# Designing a minibinder for a threonyl-tRNA synthetase editing domain

The target is a bacterial threonyl-tRNA synthetase editing domain-containing protein.

Target sequence: MRFGQTPPDSPAKQDFCQWMAAMKMLMLHSHDYWLKPYERNLENADPDAAIISCRDALVALIHVERSDEELPGTVTTKALKNIKWLARKIGAKMIVLHSFAHLSTSRGEPEIAEQIIRNMATRLAASGFAVQITPFGYFNEFKIHVAGPSLAKVFIDI

Starting binder: QFVRLRPTEEEKKRYKAAKPDIKKIFDKKGADNEEARQYLEDIDNGEGLAPPPESVQDIKNQFDDLTEDEAKEILEKLKAQ

Here is the predicted structure of the unmutated complex.
């Protein structure tokens, strides 16, 4: 253990890290969605991961941040409020939870991100949606045919 | 281009001013639920909020079991600010 690697003391640096650590979602109203597990990048990835294909879905590209690990239930509830609002507003009954750790320069641990996303799926199903989750532990190849209205492309940081 | 869901600082103030009345609506509804609790906390923190809703349906869409009358009351309190 190294002495002197204690967390940064600067209030501004802590505030910056907390802001960047908020879960980020890009929600896309998709006419057609297709995703293929392309290349495994985690040792424990499901070897039987399958192609996902659906029509007329709300696709949520979700970037889980490290700070989300501290209050995962809170983050889940805040994320679901926005997903449900948009899905109901546009009339989408299918939700795709697309794990996508590229919406910022930081990210949480893959295992915790998976747990959060699986919990989101469980709660959305309980709210009456059909839900699909992209396979964890893969680089994915995908196509998303995004609808034209401005509400087909909504970004939020939780 | 995309829509970003963030209220202005003035809109955050409107939420905070309405919070006591919104809390009364949730308290009268009865059962404590996580959606209501988190909504009130979001108001306190100024985080995770959309701009103030313009319709009853915009409010109802955020909750699983909010009634038409409850959503209407919330909208009225937000508009009164």
């Amino acid at each position: 253990m190294r002495f002197g690697q204690t967390p940064p003391d600067s209030p501004a640096k802590q505030d910056f890290c907390q802001w960047m650590a908020a879960m980020k979602m890009l929600m896309l109203h998709s006419h057609d969605y297709w995703l293929k597990p392309y290349e495994r990048n985690l040792e424990n990835a499901d070897p039987d991961a399958a192609i996902i294909s659906c029509r007329d879905a709300l696709v949520a590209l979700i970037h889980v941040e490290r700070s989300d690990e501290e209050l995962p239930g809170t983050v889940t509830t805040k994320a679901l409020k926005n997903i449900k609002w948009l899905a109901r507003k546009i009339g989408a009954k299918m939700i795709v939870l697309h794990s996508f750790a590229h919406l910022s320069t930081s990210r949480g641990e893959p295992e915790i991100a998976e747990q959060i996303i699986r919990n989101m799926a469980t709660r959305l199903a309980a709210s009456g949606f059909a839900v699909q989750i992209t396979p964890f532990g893969y680089f994915n190849e995908f196509k998303i045919h995004v609808a034209g209205p401005s509400l087909a492309k909504v970004f939020i940081d939780i | 281009q995309f829509v970003r869901l963030r209220p202005t600082e003035e809109e955050k103030k409107r939420y905070k001013a309405a919070k006591p009345d919104i809390k009364k609506i949730f308290d009268k509804k009865g059962a404590d639920n996580e959606e209501a609790r988190q909504y009130l906390e979001d108001i306190d923190n100024g985080e995770g909020l959309a701009p103030p809703p313009e319709s009853v349906q915009d409010i109802k869409n955020q909750f699983d079991d909010l009634t038409e009358d409850e959503a209407k009351e919330i909208l009225e309190k937000l508009k009164a600010q």

Every structure and binding effect here is predicted by computation, not measured.

## Helix 3 and the N-terminal loop

The binder is changed by D58Q, and predicted binding is greatly impaired. In the starting design, D58 on helix 3 forms a salt bridge with target K89. Glutamine is polar but uncharged, and the mutant finds no reliable binding pose, suggesting that this charge pair helps anchor the complex.

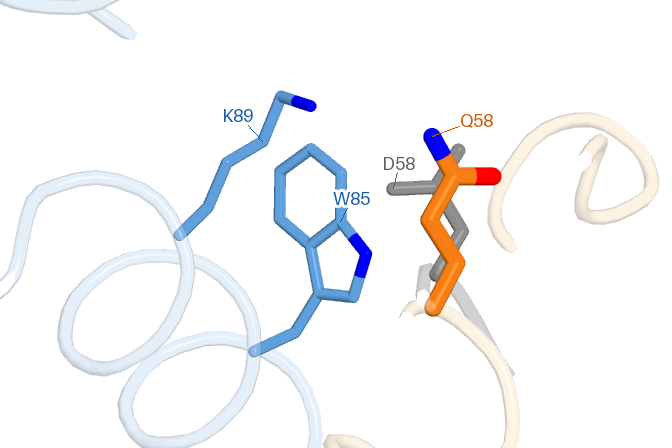
D58Q near target W85 and K89, with the old side chain gray, the new one orange and target residues blue. Throughout, dashed lines are the polar contacts of just the one model drawn; a bond that most other predictions lack is treated as absent in the text.

The mutant V3S, D58W, D64L is worth a look because it sharply weakens modelled binding. Binder V3 rests against target S150 and makes backbone hydrogen bonds with K153 and F155. Binder D64 forms salt bridges with target K84 and R88. Losing both aspartates may explain the uncertain pose, but the three effects cannot be separated.

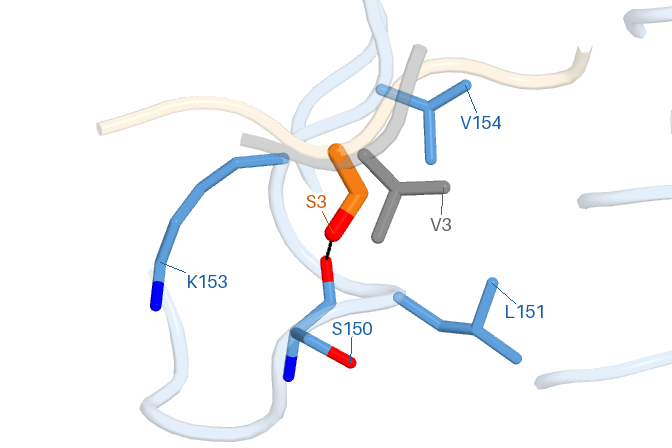
V3S beside target S150, L151, K153 and V154.

R4E with F63I: probably a far worse binder. Both are loop positions: R4 lies against target F155, and F63 hydrogen-bonds to target R88 through its backbone. Glutamate might repel the nearby target D157, but without a dependable pose neither replacement can be singled out.

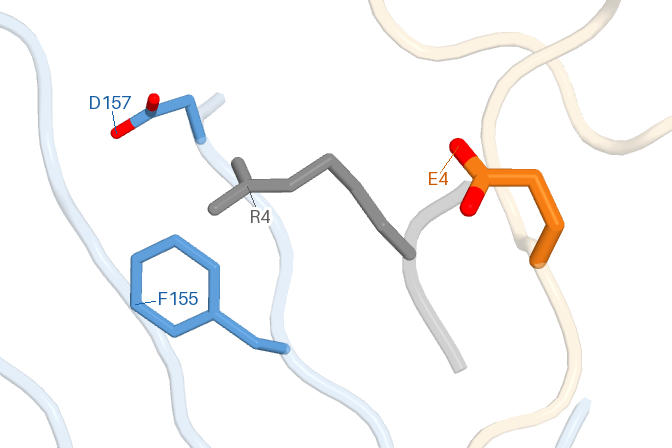
R4E with target F155 and D157.

The predicted affinity with F2H roughly equals that of the working design, still the starting sequence. F2 packs against target K153 and F155, whereas the more polar histidine makes no lasting contact. Binder V3 and L5 also lose contacts, so the unchanged outcome is hard to explain.

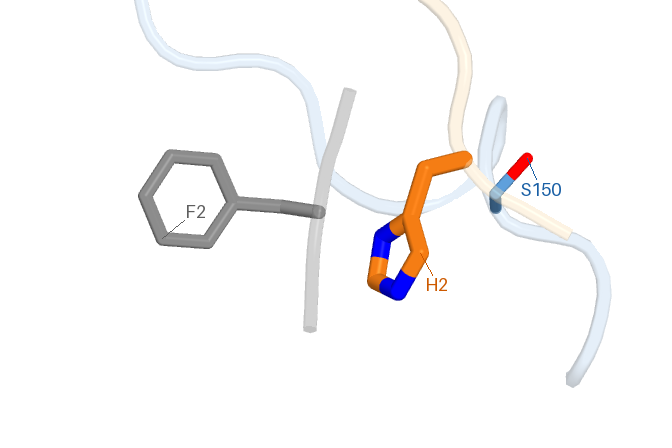
F2H near target S150, with the old binder overlaid on the new pose.

Changing the binder by R6V impairs predicted binding. R6 only grazes target W19 and D157, and valine holds no contact. The long, positive side chain may offer a loose attraction to the aspartate.

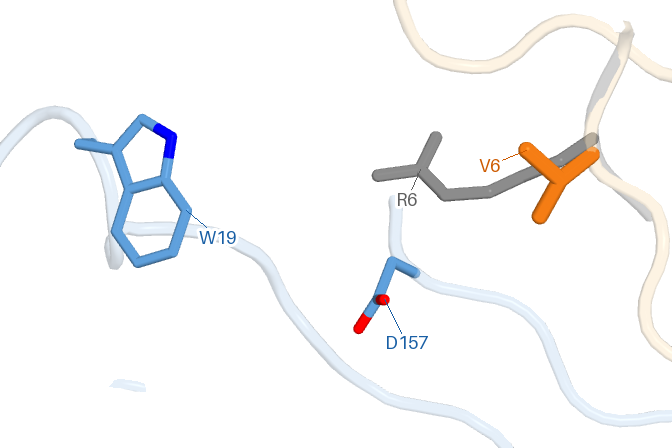
R6V with target W19 and D157.

The combination F2Q, R4Y, G48D deserves a look because modelled binding falls steeply. It alters both residues that pack on target F155, along with a loop glycine whose backbone hydrogen-bonds to target K81. No trustworthy pose emerges, so the cause stays open.

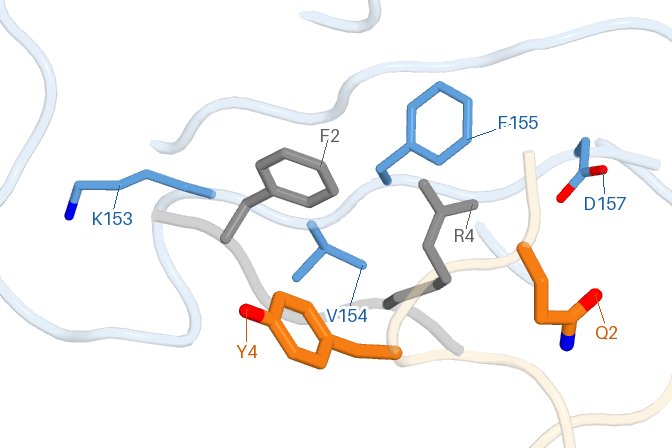
F2Q and R4Y with target K153, V154, F155 and D157, the mutant overlaid on the earlier pose.

## Helices 2 and 4

Q38L: probably a worse binder. On helix 2, Q38 packs against target T77 and K78. Leucine meets T74 and T77 instead, and binder E47 loses its salt bridge with K78, although binder E34 gains one with target R123. A polar side chain may be the better neighbor for the lysine.

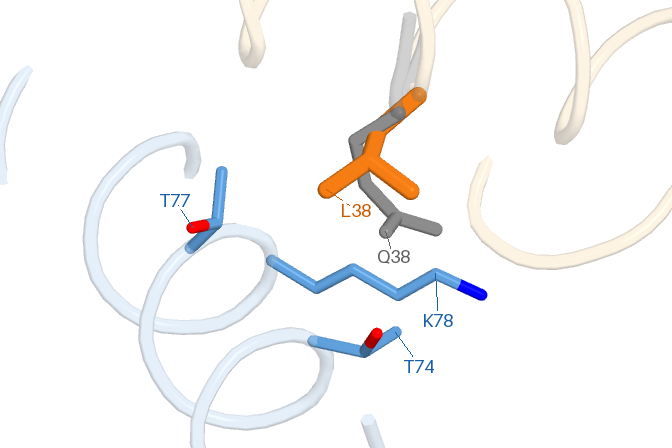
Q38L with target T74, T77 and K78.

The affinity predicted with L78I far exceeds that of the working design, and this replacement is carried forward. Neither side chain at this helix 4 position holds a target contact. Elsewhere, binder P51 and D58 engage target W85 and binder E34 pairs with target R123, while F2, G48 and N61 of the binder lose contacts. The branched isoleucine may adjust the binder's own packing, but the contacts give no direct explanation.

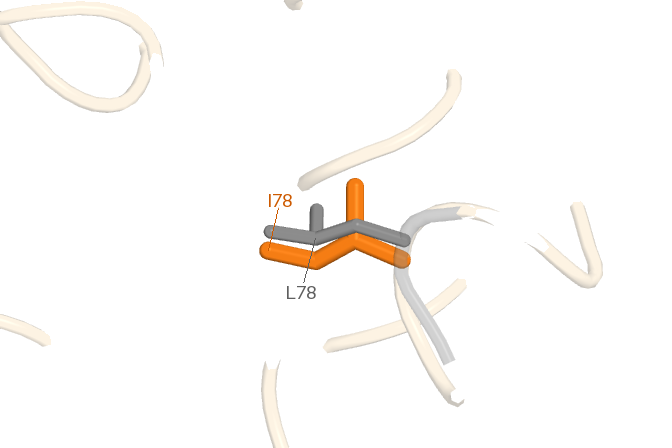
L78I, with no target residue close enough to draw.

## The loops flanking helix 3

The binder is changed by F63A and D64N, and a large predicted impairment follows. D64 bridges to target K84 and R88 and hydrogen-bonds to S127. Asparagine keeps its shape but not its charge, while alanine removes the neighboring ring. Either loss could be why the mutant has no convincing pose.

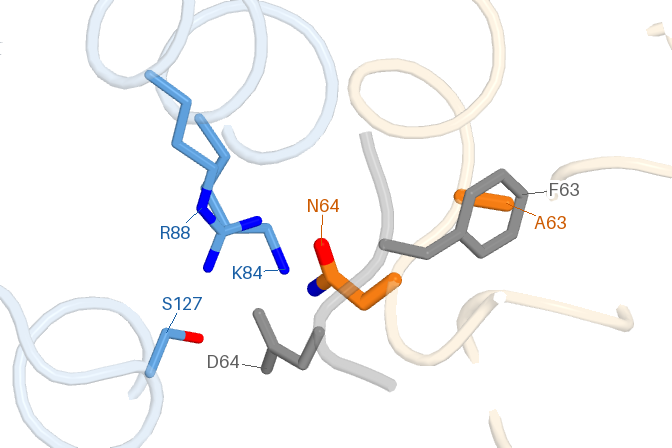
D64N and F63A with target K84, R88 and S127, the mutant overlaid on the earlier pose.

The mutant R4F, V56A, Q62M merits attention because it improves modelled binding, and it becomes the working design. F4 gives up arginine's salt bridge with target D157 but still packs on F155. On helix 3, Q62 touches target W85, whereas M62 reaches K81 too, plausibly because flexible, nonpolar methionine suits both a ring and a lysine's hydrocarbon stem. Binder position 56 has no steady contact before or after, and binder L5 regains a backbone hydrogen bond with target F155. The credit belongs to the set.

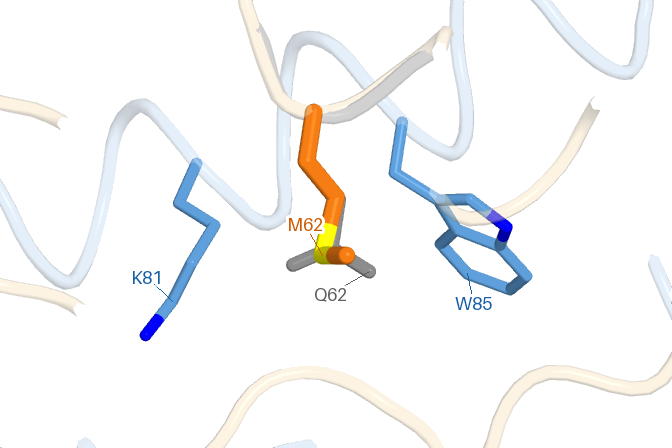
Q62M with target K81 and W85.

K60L: probably neutral, and not retained. K60 on helix 3 has no regular partner on the target, and leucine merely brushes target R88, apparently too lightly to matter.

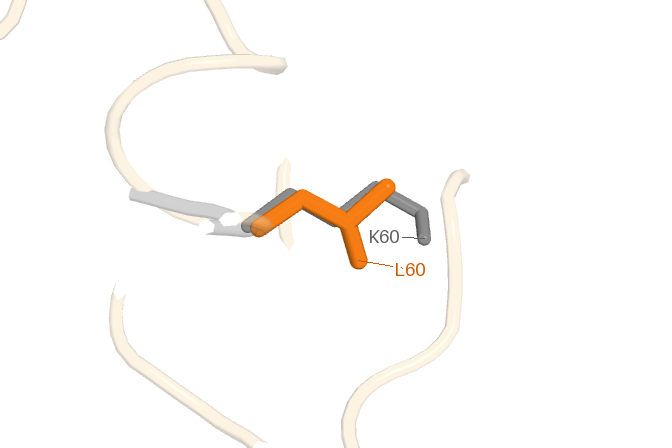
K60L, with no target residue near enough to show.

Expected affinity with E47Y, A50E and F63R trails the working design badly. Y47 packs on target K78, which E47 only skimmed, but binder Q38 and D42 lose their hold on that lysine. E50 lacks alanine's faint contact with target K81 and N82. R63 keeps the backbone bond to target R88, though it adds positive charge near a basic surface. Any of these could contribute.

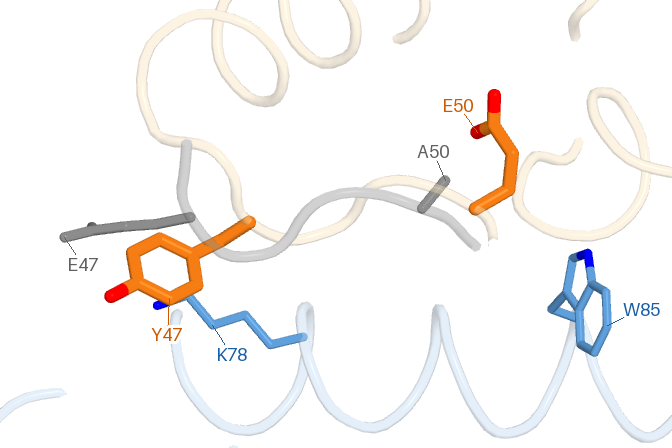
A50E and E47Y with target K78 and W85, the old binder overlaid on the new pose.

Changing the binder by L49P and P53V enhances predicted binding, and both join the working design. L49 had only glancing contacts, and neither new residue holds any. Between them, however, the A50 backbone now hydrogen-bonds to target K81, P51 packs on K81, and P52 packs on target W85. Proline restricts the backbone, so moving one probably reshapes the loop, outweighing contacts lost at binder L5 and G48.

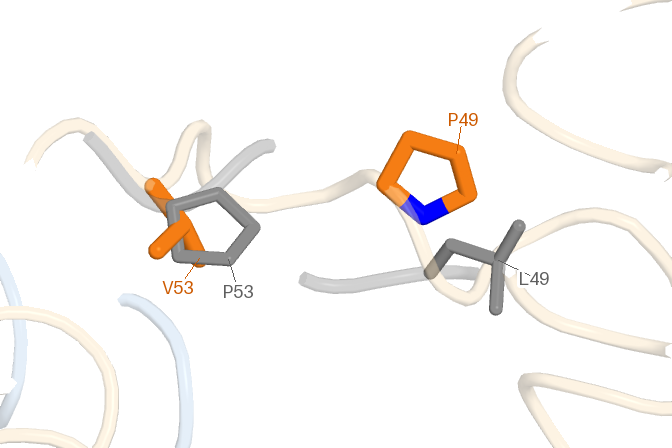
L49P and P53V, the old binder overlaid on the new pose, with no target residue in drawing range.

The mutant Q1D, N61D, F63Q is worth examining because modelled binding drops sharply. Binder position 1 stays marginal. N61 lay against target W85 and R88, whereas D61 contacts K84 and forms a salt bridge with R88, and Q63 loses its backbone bond to R88. The pose shifts, making some new salt bridges but breaking those from binder E35 to target K84 and binder D58 to target K89. An added charge pair need not mean a better interface.

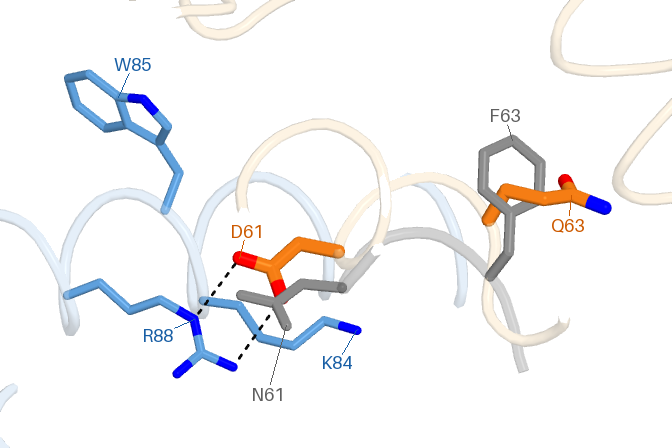
N61D and F63Q with target K84, W85 and R88, the old binder overlaid on the new pose.

## The binder's periphery

A31P with K60L: probably neutral, and not kept. Loop position 31 holds no target contact either way, and L60 again just grazes target R88. Gains elsewhere at target K81 and W85 may be offset by the lost salt bridge between binder E54 and target K89.

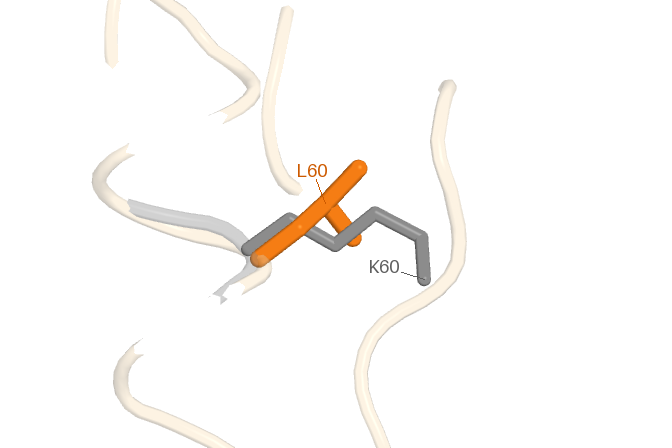
K60L, with no target residue close enough to draw.

The computed affinity with K72E about matches the working design, which stays as it is. Neither residue at this helix 4 position engages the target, which probably explains why reversing the charge matters so little.

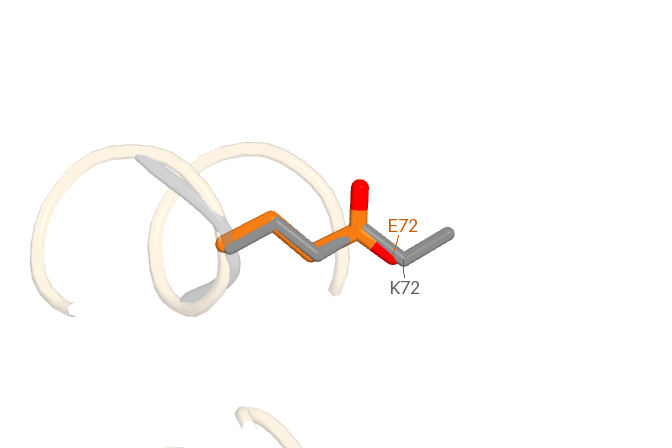
K72E, with no target residue near enough to show.

## What the target wants

The best design carries R4F, L49P, P53V, V56A, Q62M and L78I. It has a confidently modelled interface and is predicted to bind far better than the start.

Final binder: QFVFLRPTEEEKKRYKAAKPDIKKIFDKKGADNEEARQYLEDIDNGEGPAPPVESAQDIKNMFDDLTEDEAKEILEKIKAQ

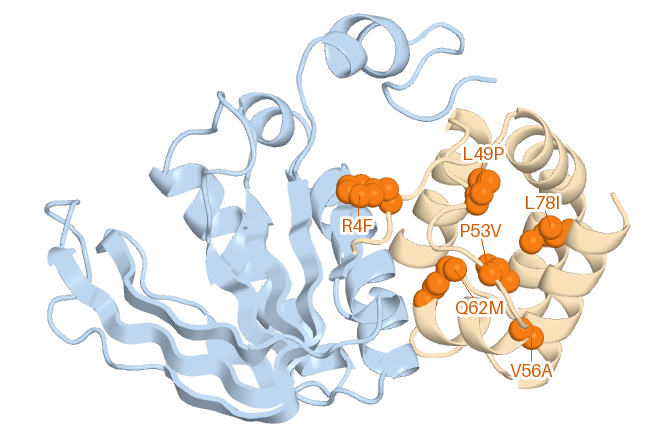
The final complex, with the target pale blue, the binder pale orange and changed side chains as orange spheres.

The predictions favor acidic side chains facing the target's basic helical surface: binder E47 meets K78, D42 meets K81, E35 and D64 meet K84, D64 also meets R88, and E54 and D58 meet K89. The case for keeping the charge is clearest at D58, the only one replaced alone.

Among these charges, target W85 and the stem of K81 suit nonpolar partners, supplied by binder P51, P52 and M62, while binder N61 lies against target W85 and R88. At the target's K153–F155 strand, the models favor backbone pairing through binder V3 with an aromatic F4 beside it, although binder position 2 tolerates histidine. Away from the interface, they prefer isoleucine at binder position 78.

They argue against neutralizing binder D58 and against Q38L or R6V. Replacing binder F63 or D64 also looks risky: every such mutant fares far worse in the predictions, though always alongside other replacements.